The target was a VWFA domain-containing protein from Bdelloidea, and the sequence used may represent only one of its domains. The binder was a 77-residue minibinder.

Target: MTTSIDIAVCLDRSSSIAFYFKQIRLSLRSILNRALSCHQSDVRMALIEFQSHSHHWRTNIHPFTSSGDEFHEWIDAIEIENGNFNENKGIVDALGATLTLDWRPNVSHTYLYF

Starting binder: MTLEEILEAFAADSKILEVEKRIDDDGTIRIRIVLPDENGKELTIHMVEPPKNGRIIIIVGPNSDLFFYFPNYRFRR

Here is the predicted structure of the unmutated complex.
Amino acid sequence: MTTSIDIAVCLDRSSSIAFYFKQIRLSLRSILNRALSCHQSDVRMALIEFQSHSHHWRTNIHPFTSSGDEFHEWIDAIEIENGNFNENKGIVDALGATLTLDWRPNVSHTYLYF
Amino acid sequence: MTLEEILEAFAADSKILEVEKRIDDDGTIRIRIVLPDENGKELTIHMVEPPKNGRIIIIVGPNSDLFFYFPNYRFRR
């Protein structure tokens, strides 16, 4: 029996994440590769970028994909926000964006809620 | 795939400063990982897996520790 797993990654592109970007990319690649190698898991990943306020946009939503290559292209295309915004209220917007994703039906009645 | 497998992937490639795991009364698993950065800031990653629904949220960013300690964000029916 194949288990459907949907993973939403909310990634803060502000400030100092550039130092960890290679590490984060490798870890997310490893996670997806493990999931894809398991016959008992059917994995999709979505990416939601968020940033400090005062820009024209506050979230960038990449819907679920089962393509590891597509997901990694999204990660590689991230442009880190220039600036010293240490306060980031975009996390609430990012969590709200997860509710707009095309989550697959599961056996649970649980849903994302703020 | 489980949150422990995801944690192992992060641990294999980085020095982890802190790991905190909580299991809520409804079975939701929450894991917070702290990684060092170059300027004395810390990168925090939160992972949340509600029970039996195949949904995982991973939050990456230094300002996301609020999520782990403030349960207003939660998986609810």

The site centred on a target strand, D6 to D12, which paired with the binder's fourth strand through backbone hydrogen bonds. The target's helical stretch from F19 to A35 met the binder's first helix and residues 35 to 43, while target I91 and L95 lay against its C-terminal portion. All structures and binding effects described here came from computation, not measurement. Each mutant was compared with the parent sequence, the best design up to that point.

The first mutant was I58V/N63D. Binder I58 lay in the paired strand against target I7 and V9, while N63 grazed target E87 and N88. This form was predicted to grip the target less tightly and was discarded. No reliable pose emerged to explain why.

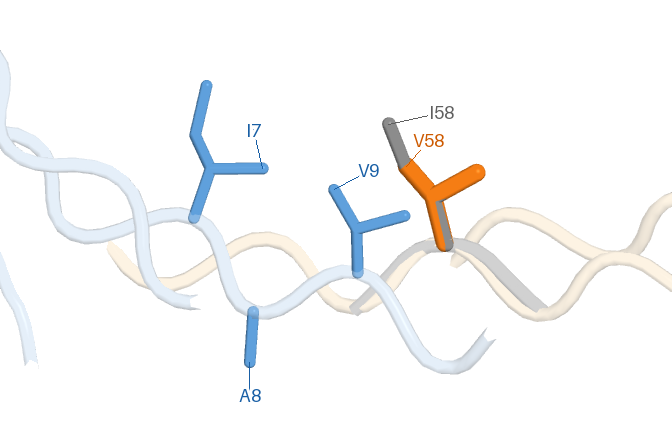
I58V near target I7, A8 and V9, with the old side chain gray, the new one orange and target residues blue. Throughout, dashed lines are the polar contacts of just the one model drawn; the discussion ignores those that don't recur across predictions.

In A12E/S14N/F70M, binder S14 had hydrogen-bonded to target Q23, whereas A12 and F70 had no steady partners. The edits probably made no difference to modelled binding and were not kept. E12 formed a salt bridge with target R34, N14 bonded to target S27, and M70 brushed target L95 and F114. Such polar contacts may barely repay the cost of displacing water.

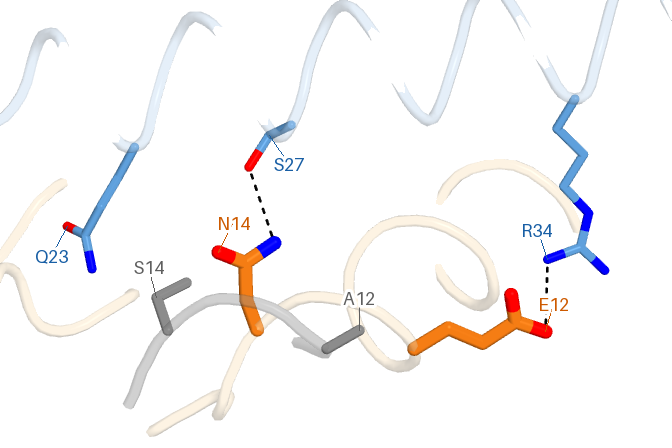
S14N and A12E with target Q23, S27 and R34.

N53T/R77N altered two binder loop residues that only skimmed target N106 and Y111, respectively. Predicted affinity increased, and this mutant became the parent sequence. T53 still skimmed N106, and N77 had no steady contact. Binder A9 and Y69 gained packing on target S30 and V92, so the benefit may have been indirect.

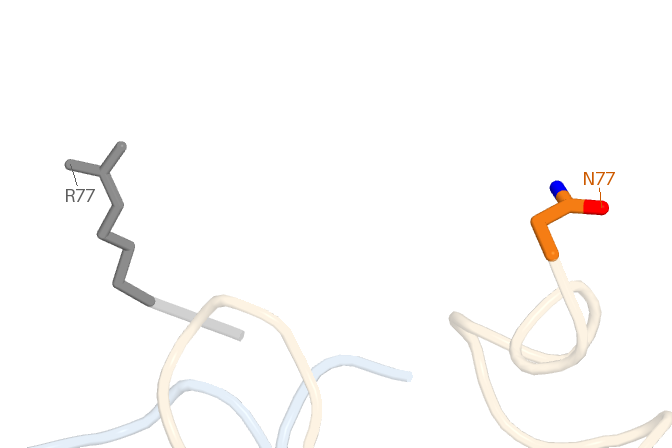
R77N, with the old binder laid onto the new pose and no target residue close enough to draw.

K41H/L43K replaced binder K41, which rested on target Y20, and L43, which packed against target Y20 and I24. According to the structural model, the pair greatly decreased binding, and it was rejected. No dependable pose was found. Placing a charged lysine against a hydrophobic patch was a plausible cause, although K41H could have contributed.

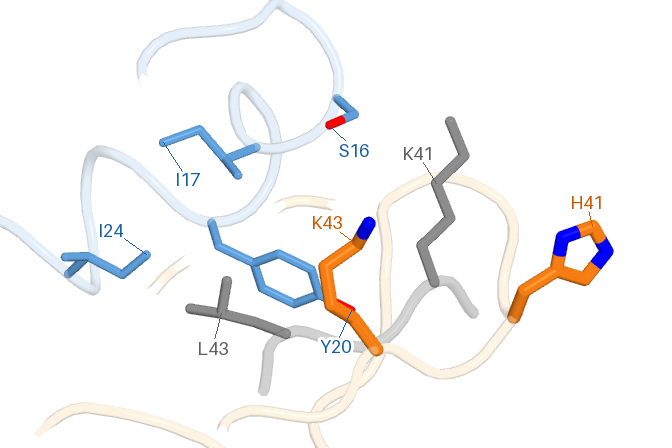
L43K and K41H with target S16, I17, Y20 and I24.

S14N/I58V/P62S/R76P combined strand and loop edits. Binder S14 had grazed target Q23, I58 had packed on target I7 and V9, P62 had rested on target D12, and R76 had lacked a steady partner. The mutant was predicted to bind better, and all four edits were carried forward. N14 hydrogen-bonded to target S27, V58 kept the strand pairing and V9 contact, and S62 lay lightly against target D12 and S16. P76 packed on target L99 and W103, a nonpolar surface suited to its ring, though no edit could be credited alone.

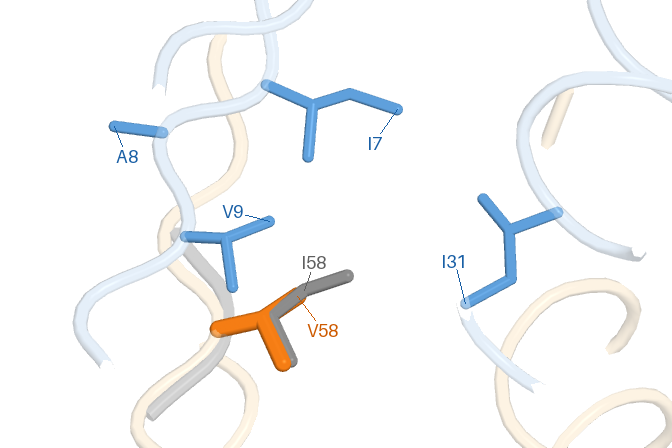
I58V with target I7, A8, V9 and I31.

In D13E/N63D, binder D13 had packed on target L26 and hydrogen-bonded to target S27, while N63 hardly reached target N88. The edits seemed to help binding in the model and were retained. E13 gave up those hydrogen bonds but packed on target Q23 and L26, perhaps through its longer reach, while D63 remained peripheral. Both edits of the first mutant were now in the parent sequence, suggesting that their effects depended on context.

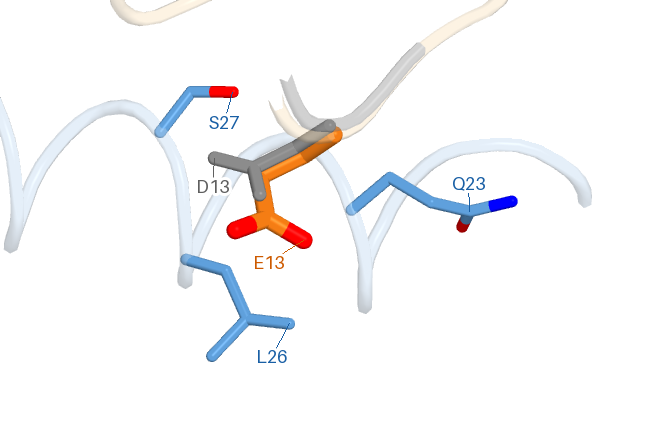
D13E with target Q23, L26 and S27.

P36N/D63L changed binder loop residues in faint contact with the target, P36 at F19 and Y20 and D63 at N88. This form was expected to hold the target less tightly and was set aside. N36 only grazed Y20, and L63 found little beyond a brush with target F85. Binder L35 lost its packing on Y20, possibly because removing proline loosened the adjoining loop.

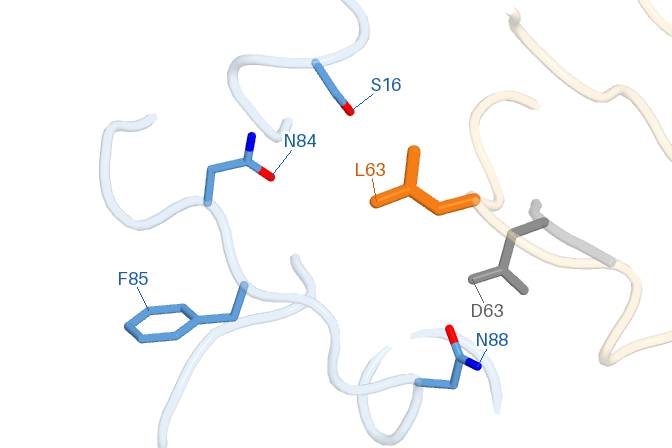
D63L with target S16, N84, F85 and N88.

L43F/I56V/V58I/F75L exchanged four hydrophobic residues. Binder L43 had contacted target Y20 and I24, I56 and V58 had paired with the target strand, and F75 had packed on target L95, G96, L99 and F114. The combination was predicted to impair binding severely and was dropped. The pairing survived, but F43 left Y20 to lie on target I17 and I24, and L75 touched only target Y111. The flanking patches therefore seemed likelier sources of the loss than the strand.

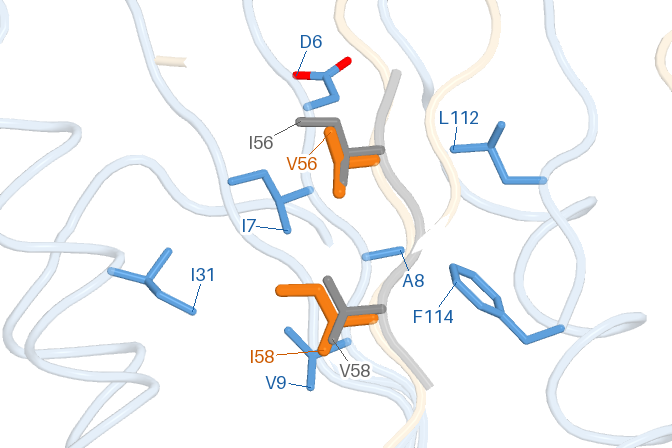
V58I and I56V along target D6 to V9, with target I31, L112 and F114.

In E5W/R30A/V58M, binder E5 had made a backbone hydrogen bond with target R34, R30 had skimmed target Y113 and F114, and V58 had packed on target V9. Computed affinity decreased, so the parent sequence stood. W5 lay on target A35, A30 had no steady partner, and M58 additionally reached target L28. The pose shifted, and binder M1 lost target I31, R34 and A35, suggesting that the added bulk unseated the N-terminus.

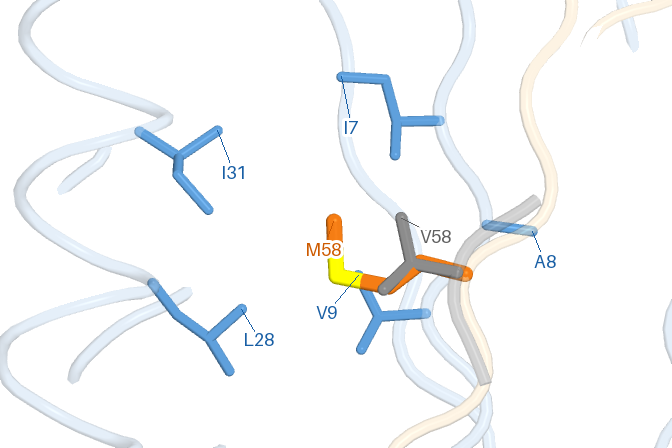
V58M with target I7, A8, V9, L28 and I31.

L35I/I57L swapped isomers at binder L35, which packed on target Y20 and made a backbone hydrogen bond with it, and I57, which touched target W103, L112 and F114. The model left binding essentially unaffected, and the pair was not adopted. I35 kept only the packing, and L57 turned to target A8. Binder Y73 gained target T98 and L99 as F75 lost target L95 and L99, so the changes may have cancelled.

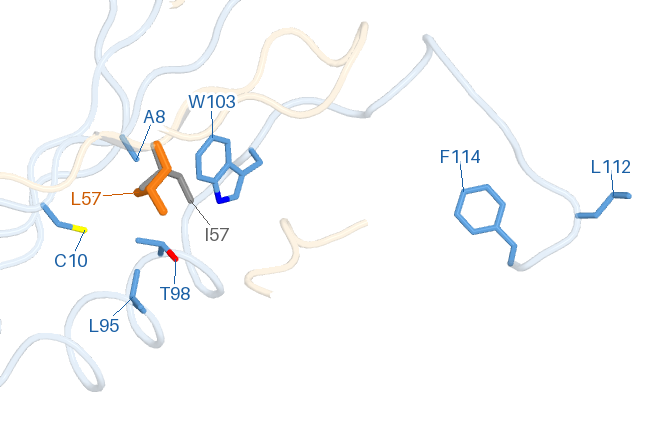
I57L with target A8, C10, L95, T98, W103, L112 and F114.

I57L/G61S/S64P again replaced binder I57, with its contacts to target W103, L112 and F114, alongside G61, which barely reached target D12, and S64, which had no steady partner. This mutant was expected to bind better and became the parent sequence. In a shifted pose, L57 packed on target A8, S61 hydrogen-bonded to D12, and binder S62 bonded to target S16. A hydroxyl suits aspartate, making G61S a plausible contributor, although P64, still without a partner, might have steadied the binder's second helix.

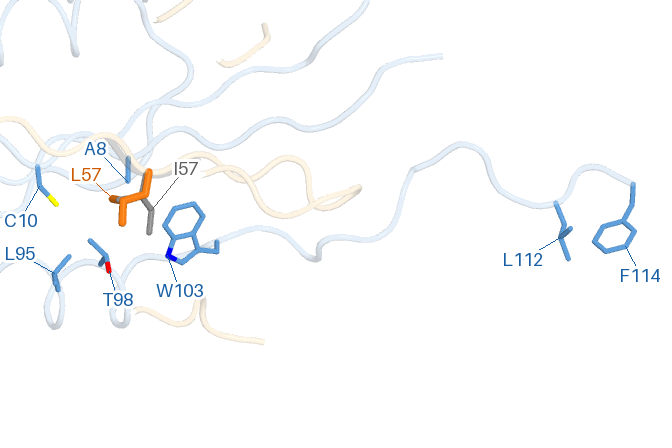
I57L with target A8, C10, L95, T98, W103, L112 and F114.

In A9Q/D65I/P76I, binder A9 had touched target S27 and I31, D65 had grazed target I91, and P76 had packed on target L99 and W103. The edits appeared to hurt modelled binding and were abandoned. Q9 kept I31 and reached target R34 but lost the backbone hydrogen bond to S27, while I65 gained nothing. I76 moved to target Y111 and Y113. Binder F10 and E13 also lost contacts, hinting that glutamine crowded the helix interface.

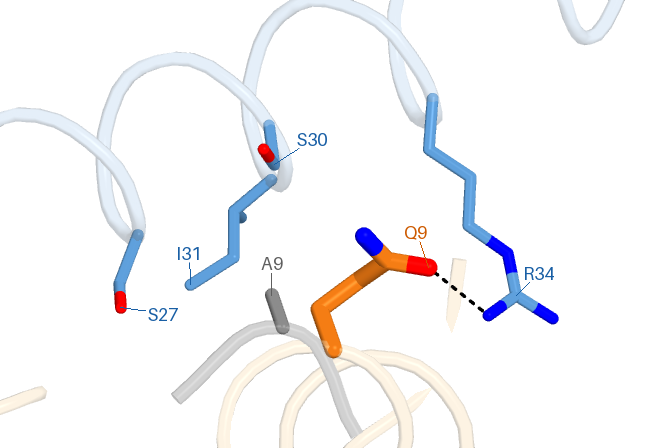
A9Q with target S27, S30, I31 and R34.

F75L was then tested alone, at a binder position that now packed on target W103. This form was predicted to grip more weakly and was not kept. L75 still touched W103, but binder Y73 lost packing on target T98, and T53 on target N106. The aromatic ring may have supported this region better than leucine could.

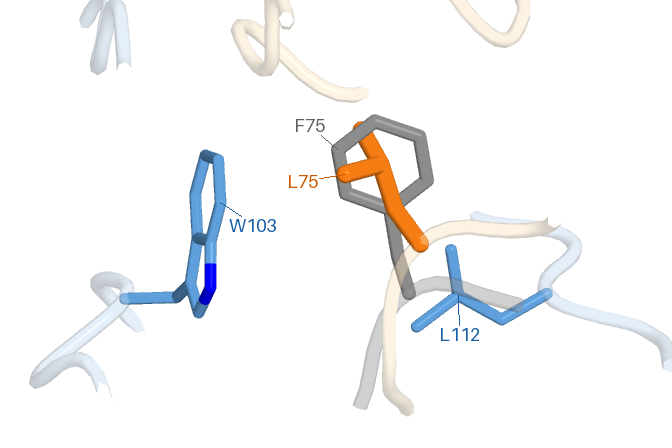
F75L with target W103 and L112.

I45Y altered a residue in the binder's third strand that only just touched target I24. It greatly impaired computed binding and was rejected. Y45 merely grazed target I24 and S27, while binder M1, E5 and A9 lost contacts with target I31, R34 and S27, respectively. The larger ring presumably displaced the binder's first helix.

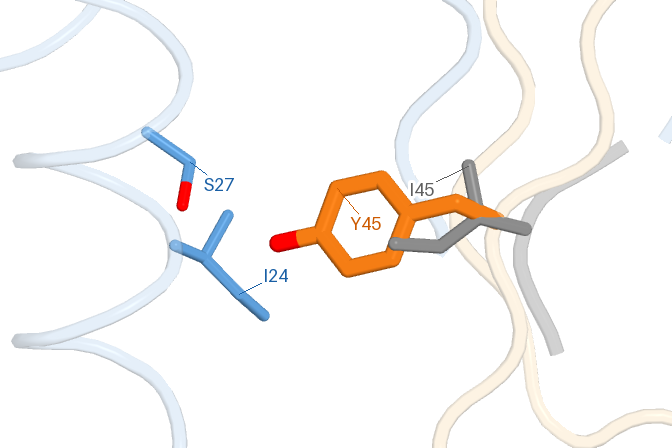
I45Y with target I24 and S27.

In I6M/F10L/Y73M, binder I6 had packed on target I31, F10 on target I24, S27 and I31, and Y73 on target L95, T98 and L99, with a hydrogen bond to T98. Predicted affinity fell steeply, and the parent sequence was unchanged. M6 retained I31, but L10 lost I24, and M73 touched only target L95 and F114. Removing two aromatic rings and a hydroxyl likely weakened both flanks, in unknown proportions.

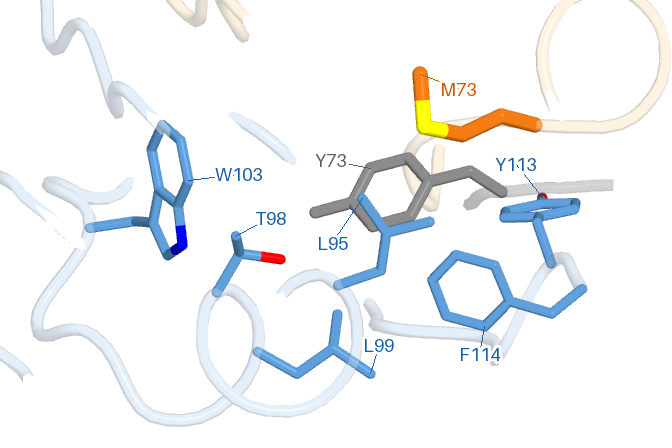
Y73M with target L95, T98, L99, W103, Y113 and F114.

I59V shortened a binder strand residue that packed on target C10. According to the structural model, it increased binding, and it was kept. V59 still packed on C10, and binder T53 lost its packing on target N106. The smaller side chain may have fitted more easily, but the contacts did not explain the gain.

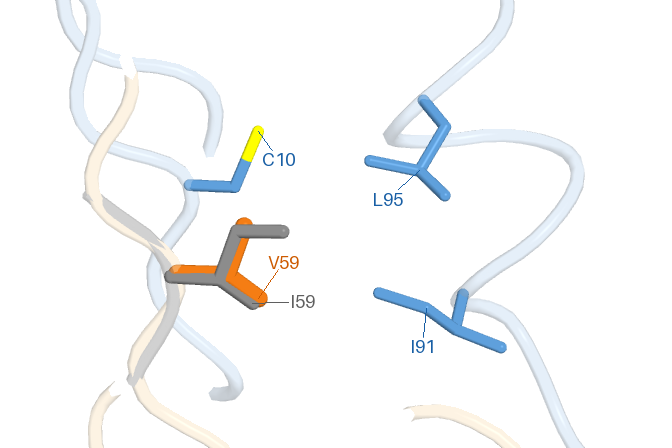
I59V with target C10, I91 and L95.

This mutant was the best design overall and was predicted to bind far better than the starting binder. It carried D13E/S14N/N53T/I57L/I58V/I59V/G61S/P62S/N63D/S64P/R76P/R77N.

Final binder: MTLEEILEAFAAENKILEVEKRIDDDGTIRIRIVLPDENGKELTIHMVEPPKTGRILVVVSSDPDLFFYFPNYRFPN

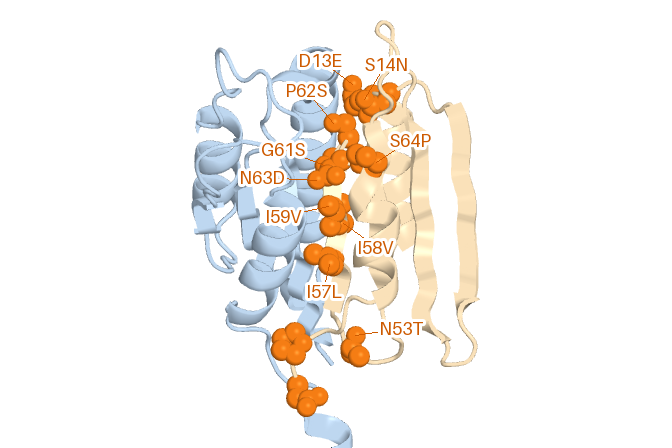
The final complex, with the target pale blue, the binder pale orange and side chains that differ from the start as orange spheres.

The predictions favored a binder whose strand, at positions 54 to 60, paired with target D6 to D12 and carried modest aliphatic side chains, notably valine at 59. Serines at binder positions 61 and 62 suited target D12 and S16. On one flank, binder I6, A9, F10 and L43 supplied nonpolar cover for target Y20, I24 and I31, bordered by polar E13 and N14. On the other, the rings of binder Y73, F75 and P76 covered target L95, L99 and W103.

The clearest changes to avoid, each modelled alone, were tyrosine at binder position 45 and leucine at 75. Evidence from combined edits also argued against lysine or phenylalanine at 43, more bulk at 5 or 9, and loss of the aromatic rings at 10 and 73.